# Shaping a nanobody against a Bifidobacterium ImmA/IrrE metallo-endopeptidase

The starting design was a 118-residue nanobody, modelled against a mostly helical face of an ImmA/IrrE family metallo-endopeptidase from an unclassified Bifidobacterium. No binder here was made or assayed; all structures and outcomes were computed.

Target sequence: MNTDLELFARNWAKVYVLPMEDGFKGAYDIERDAIYLSDRLTDVQHKCVLAHELSHARHGDCGCRNGHDAAELRADIEAARMLIDQADYMNAERCCDNPSWIASELGVTPDLILAYRCWLHDTIPNFYQNNLVD

Starting nanobody: QVQLQESGGGLVQAGGSLRLSCAASGTTISRYITGWYRQAPGKEREFVATIAGDFLAPYADSVKGRFTISRDNAKNTVYLQMNSLKPEDTAVYYCAVFSIGPDRESYWGQGTQVTVSS

Folding the sequences together gives this model.
Amino acid sequence: MNTDLELFARNWAKVYVLPMEDGFKGAYDIERDAIYLSDRLTDVQHKCVLAHELSHARHGDCGCRNGHDAAELRADIEAARMLIDQADYMNAERCCDNPSWIASELGVTPDLILAYRCWLHDTIPNFYQNNLVD
Amino acid sequence: QVQLQESGGGLVQAGGSLRLSCAASGTTISRYITGWYRQAPGKEREFVATIAGDFLAPYADSVKGRFTISRDNAKNTVYLQMNSLKPEDTAVYYCAVFSIGPDRESYWGQGTQVTVSS
Repeated sequence: MNTDLELFARNWAKVYVLPMEDGFKGAYDIERDAIYLSDRLTDVQHKCVLAHELSHARHGDCGCRNGHDAAELRADIEAARMLIDQADYMNAERCCDNPSWIASELGVTPDLILAYRCWLHDTIPNFYQNNLVD
Repeated sequence: QVQLQESGGGLVQAGGSLRLSCAASGTTISRYITGWYRQAPGKEREFVATIAGDFLAPYADSVKGRFTISRDNAKNTVYLQMNSLKPEDTAVYYCAVFSIGPDRESYWGQGTQVTVSS
């Protein structure tokens, strides 16, 4: 199935949806310039994993290390910036600041909410002061 | 009702510049992939540029380095700055908005004519 996000991502890499072993959700293969996505992802997982792997494709990440290193954090931040509308985030946060609850409300995974918060605090000065006035 | 209104087209000499605008109503464009397509007489509609997340902006090879897409979320408007225009850029330019989710929802403007004379 070709989503509009998949078509958008093909500007940087080939995109394949295929069976993968349990526990594997997606990967970027720099040698083939290809993003692989599991065919078992929920709709929420599909867009979040695709946006994450697109970051690797854009930066030419080699996959030399797995886990939460600098490239992984960057990929989560870029996915969050792509998928999360700031006004929607602010409205959700005012109702409840629990990351899992916000993630459910905005249709993303909780890791992206945490990454989005990190980006807001580091990049947008006085963010909470401006939104706490009244 | 989602509505997209393009403006800024016109007649310009080769080497010149134009800036296209697309004002959206009835939706919030920051939630979407937004962009520009064009259709020249006798040709199929082709991709020009799109933007997502205000930092991801792929371009067609034929316009790279000359065109710049940007988005002003406060004005709910997407722009296409077109520099170093060529006669080959002559086309009707369409604003488009695409969903990020699994449902294939898209919205298109009426188009604005750009004509580049030699």

Numbering ran sequentially along each chain, without an antibody scheme. At the center of the interface, binder residues Ile33, Thr50, Ala52, Leu56 and Pro58 gathered around target Phe8, while binder Phe55 lay against target Arg58, Glu78 and Arg81. On one flank, CDR1 met target Asp85 and Asp88. On the other, CDR3 covered the target's N-terminal segment and reached its Asp43 and Leu83. Each candidate was a single swap in the current lead, initially this starting design.

## The CDR2 turn and the CDR3 tip

For the binder carrying G53L, the predicted association with the target was strongly disfavored relative to the current lead. Gly53 in CDR2 had only grazed target Arg81 and Met82, and with leucine there the binder could not be placed reliably. Glycine fits tight spaces and allows unusual backbone angles, so leucine may have crowded the target helix or distorted the turn. Gly53 stayed.

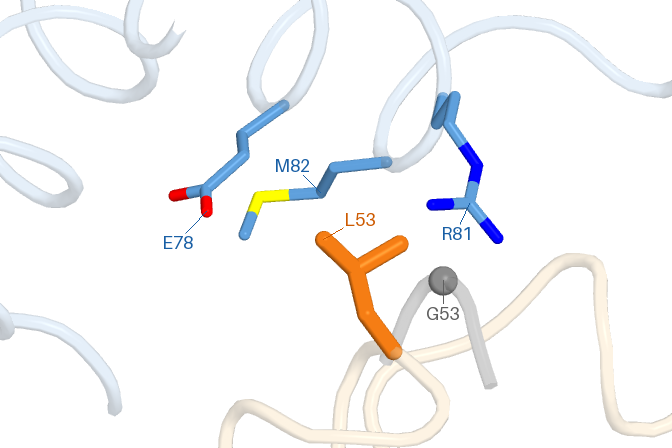
The G53L swap, with the old residue in gray, the new side chain in orange, and target Glu78, Arg81 and Met82 in blue. These views use one predicted model apiece and draw its polar contacts as dashes; the text counts only contacts that most of the models share.

The P102N variant's predicted affinity stayed about level with the current lead. Pro102 in CDR3 had rested against target Asp43. Asparagine kept that contact and added hydrogen bonds to the aspartate, including its backbone. Such bonds may only repay the cost of taking polar groups out of water, and the swap was not adopted.

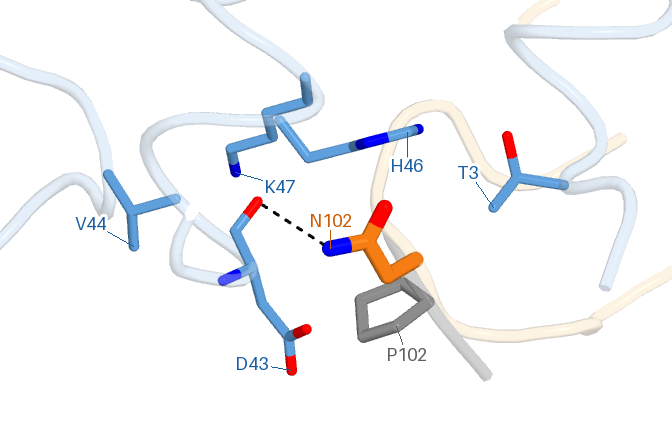
The P102N swap beside target Thr3, Asp43, Val44, His46 and Lys47.

A note on F55S: it greatly weakened predicted affinity for the target. The binder's Phe55 ring had lain against target Arg58, Glu78 and Arg81, whereas the serine variant had no dependable bound arrangement. Those charged side chains have hydrocarbon stems that can cradle a ring, and serine was probably too small and polar to use that surface. Phe55 was retained.

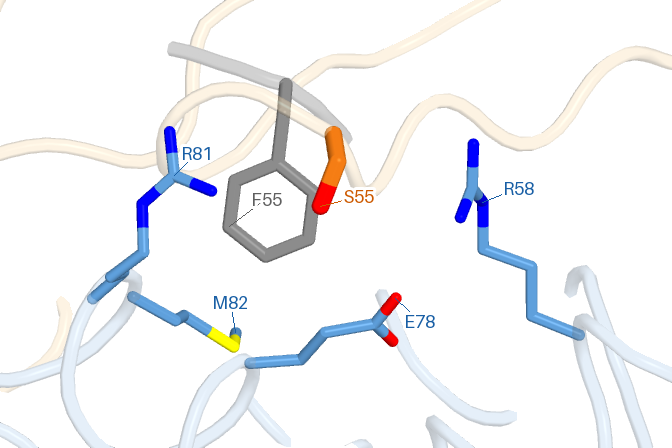
The F55S swap among target Arg58, Glu78, Arg81 and Met82.

## CDR1 and the acidic patch

Set against the current lead, the S30N variant was predicted to bind more weakly. Binder Ser30 had hydrogen-bonded to target Asp85. Asparagine did too, and also pressed against that residue, so the contacts did not explain the loss. The lead kept serine.

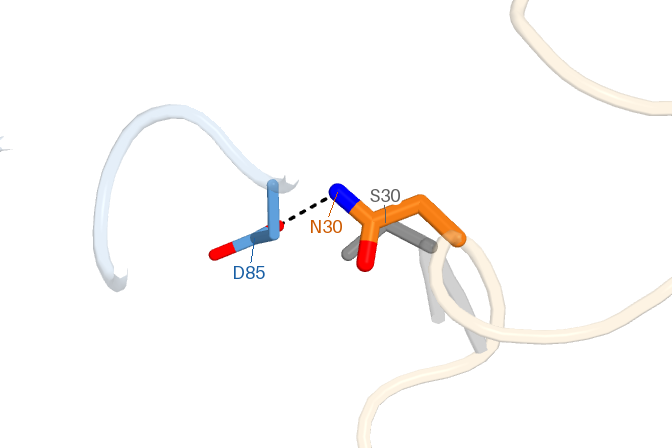
The S30N swap next to target Asp85.

The R31L change seemed to hurt modelled binding badly. Binder Arg31 had leaned on target Asp85 and formed a salt bridge with target Asp88; with leucine, no convincing complex emerged. The likely cost was trading a complementary positive charge for a nonpolar group beside two carboxylates. Arg31 remained.

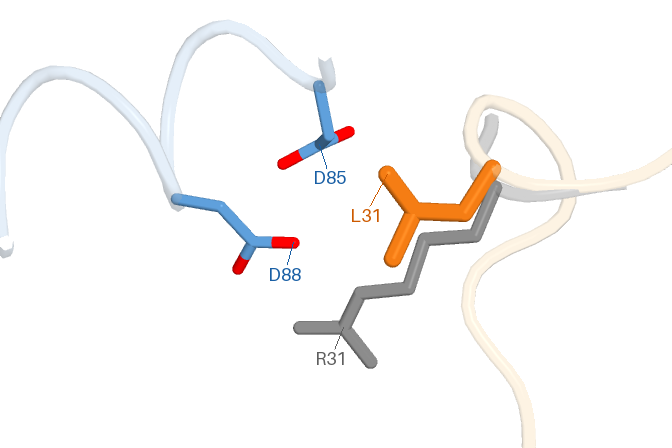
The R31L variant laid onto the earlier design's pose, with target Asp85 and Asp88.

## Along CDR3

The I100L variant of the binder gained predicted affinity. Binder Ile100 had touched target Leu5 and Leu83, while leucine kept steady contact only with Leu83, so added contacts could not account for the gain. Moving the side chain's branch away from the backbone may have let the loop sit more comfortably on this hydrophobic patch. This candidate became the current lead.

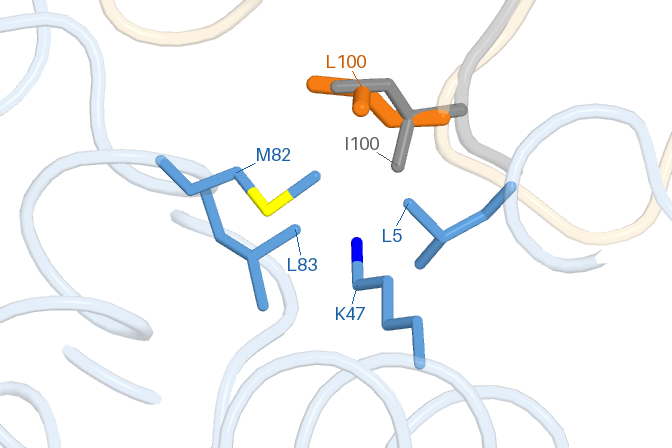
The I100L swap with target Leu5, Lys47, Met82 and Leu83.

For the binder carrying P102S, the computed association was on par with the current lead. Serine preserved proline's contact with target Asp43 and added a hydrogen bond to it. With proline, asparagine and serine all faring alike, this binder position appeared tolerant, and bonding to the aspartate brought no evident reward. Pro102 stayed.

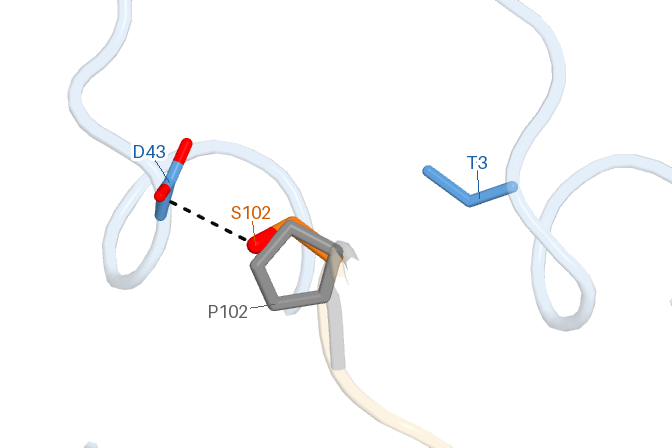
The P102S swap near target Thr3 and Asp43.

## CDR2 around target Phe8

The P58L variant's predicted affinity sank far below that of the current lead. Binder Pro58 had nestled against target Phe8, Asn11 and Trp12, and the leucine variant could not be positioned with confidence. Proline's compact ring sits well on aromatic side chains and restrains the backbone; leucine, though hydrophobic, probably offered neither the fit nor the restraint. The swap was dropped.

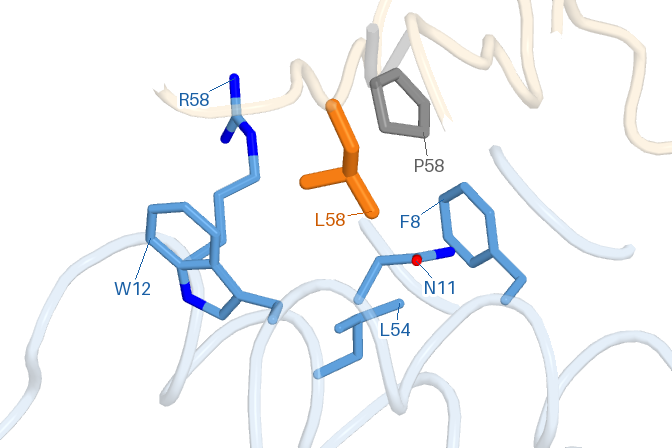
The P58L swap with target Phe8, Asn11, Trp12, Leu54 and Arg58.

As for L56A, it sharply weakened computed affinity. Binder Leu56 had contacted target Phe8, Arg58 and Met82, whereas alanine merely brushed target Trp12. Elsewhere, binder Phe55 lost target Arg81, binder Pro58 lost target Phe8, and binder Arg104 lost its hydrogen bond to the backbone of target Asn2.

Relative to the lead, binder Asp54 gained a salt bridge to target Arg81, and binder Ile33 and Phe55 picked up target Asp4 and Arg58, respectively. These did not make up the loss, suggesting that leucine's bulk both filled the center and kept its neighbors seated. Leu56 was kept.

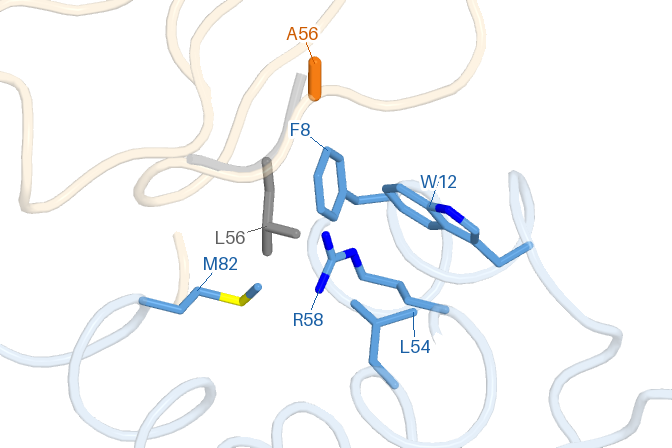
The L56A swap among target Phe8, Trp12, Leu54, Arg58 and Met82.

## The outer edge of CDR1

Compared with the current lead, the T28R variant was predicted to bind more tightly. Binder Thr28 had made no lasting contact with the target. Arginine formed salt bridges with target Asp85 and Asp88 and lay against target Ala87, its length and charge apparently suiting an acidic patch that threonine could not reach. Binder Phe55 also regained the contact with target Arg58 seen in the starting design. The swap joined I100L in the current lead.

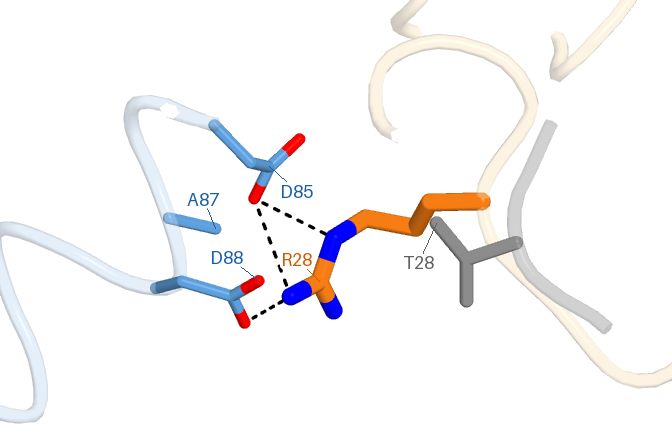
The T28R swap beside target Asp85, Ala87 and Asp88.

The R28Y change seemed to hurt predicted binding. Tyrosine gave up the salt bridges to target Asp85 and Asp88 and the contact with target Ala87, finding no consistent partner instead. Since neither threonine nor the much larger tyrosine engaged the patch, flexible reach with a positive charge probably mattered more than size. Binder Arg28 stayed.

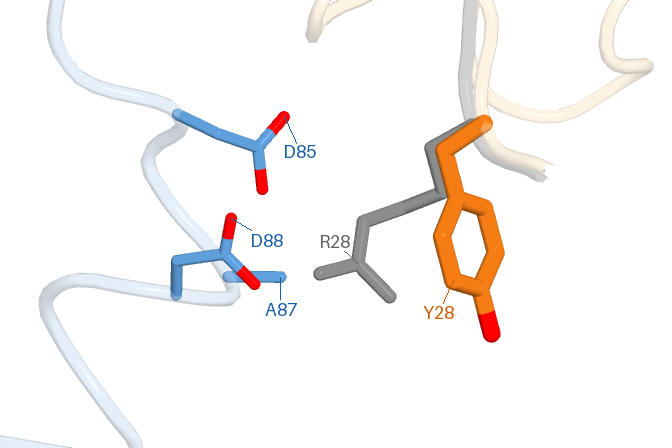
The R28Y swap beside target Asp85, Ala87 and Asp88.

## The base of CDR2

The I51V variant of the binder kept roughly the same predicted affinity. Isoleucine and valine each made only glancing contact with target Phe8, so trimming a carbon presumably changed little at the interface. The lead retained Ile51.

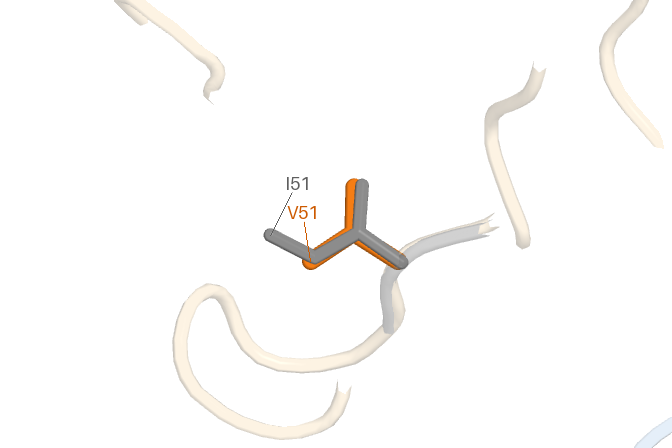
The I51V swap, with no target residue near enough to be drawn.

For the binder carrying T50I, the modelled association was heavily disfavored relative to the current lead. Both threonine and isoleucine sat against target Phe8, so the contacts left this large drop unexplained. The extra bulk may have crowded the ring, or threonine's hydroxyl may have supported the binder's own structure. Thr50 remained.

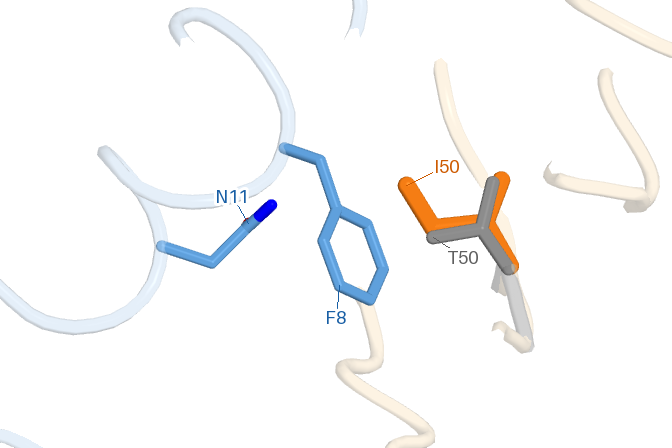
The T50I swap next to target Phe8 and Asn11.

## CDR3 and the target's N-terminus

The G101N variant's expected affinity fell below that of the current lead. Binder Gly101 had only skimmed target Thr3, and asparagine added a hydrogen bond to target Lys47. However, binder Arg104 lost both its hydrogen bond to the backbone of target Asn2 and its salt bridge with target Asp4. Replacing glycine may have reshaped the loop, costing more than the new bond returned. The swap was not kept.

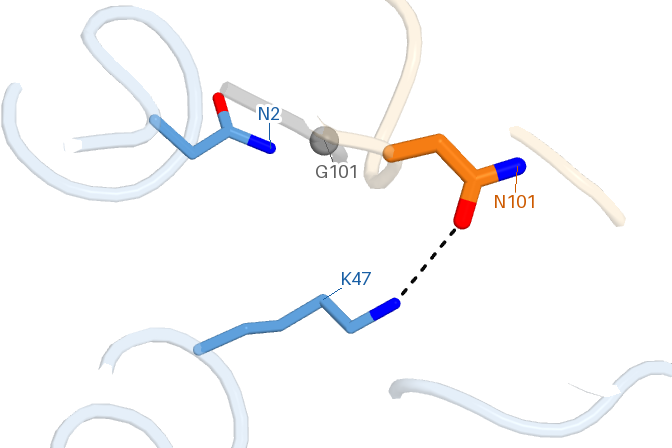
The G101N swap with target Asn2 and Lys47.

A note on R104L: it severely weakened predicted affinity. Binder Arg104 had hydrogen-bonded to the backbone of target Asn2, rested on target Thr3 and Asp4, and paired with the charge of that aspartate. Leucine kept only the Thr3 contact, and binder Pro102 also came away from target Asp43. Arginine's charged tip probably held CDR3 against this end of the target, consistent with the G101N result. Arg104 stayed.

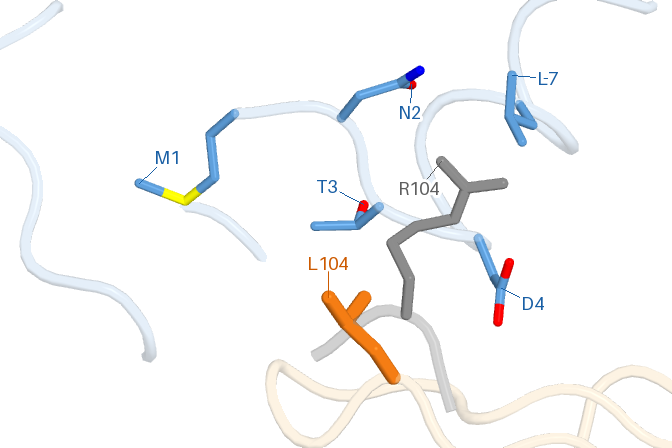
The R104L swap with target Met1, Asn2, Thr3, Asp4 and Leu7.

## The whole interface

The best design overall was T28R/I100L. It was predicted to bind far better than the starting nanobody, and its interface was modelled with confidence.

Final nanobody: QVQLQESGGGLVQAGGSLRLSCAASGTRISRYITGWYRQAPGKEREFVATIAGDFLAPYADSVKGRFTISRDNAKNTVYLQMNSLKPEDTAVYYCAVFSLGPDRESYWGQGTQVTVSS

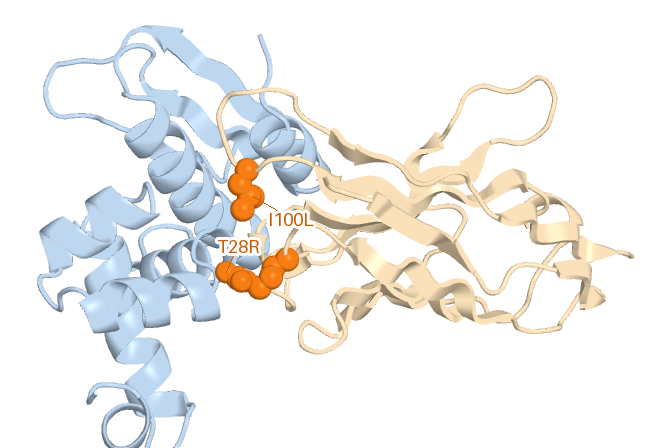
The whole final complex, with the target in pale blue, the binder in pale orange and the T28R/I100L side chains as orange spheres.

The predictions favored a closely fitted, largely hydrophobic center with positive charge on both flanks. In the center, that meant binder Leu56 and the compact Pro58 and Thr50 around target Phe8, with an aromatic Phe55 against target Arg58, Glu78, Arg81 and Met82. Nearby, leucine was preferred to isoleucine at binder position 100, facing target Leu83. On the flanks, the favored residues were binder Arg28, Arg31 and the small Ser30 at the target's Asp85 and Asp88 patch, and binder Arg104 at target Asp4.

The predictions argued against shrinking binder Phe55 or Leu56, enlarging its Ser30, Thr50, Pro58, Gly53 or Gly101, or replacing those flanking arginines with uncharged side chains. Binder positions 51 and 102 tolerated the swaps tried. An extra hydrogen bond did not by itself raise predicted affinity, so the favored approach was to match the target's acidic patches while preserving the central fit and the shape of the loops.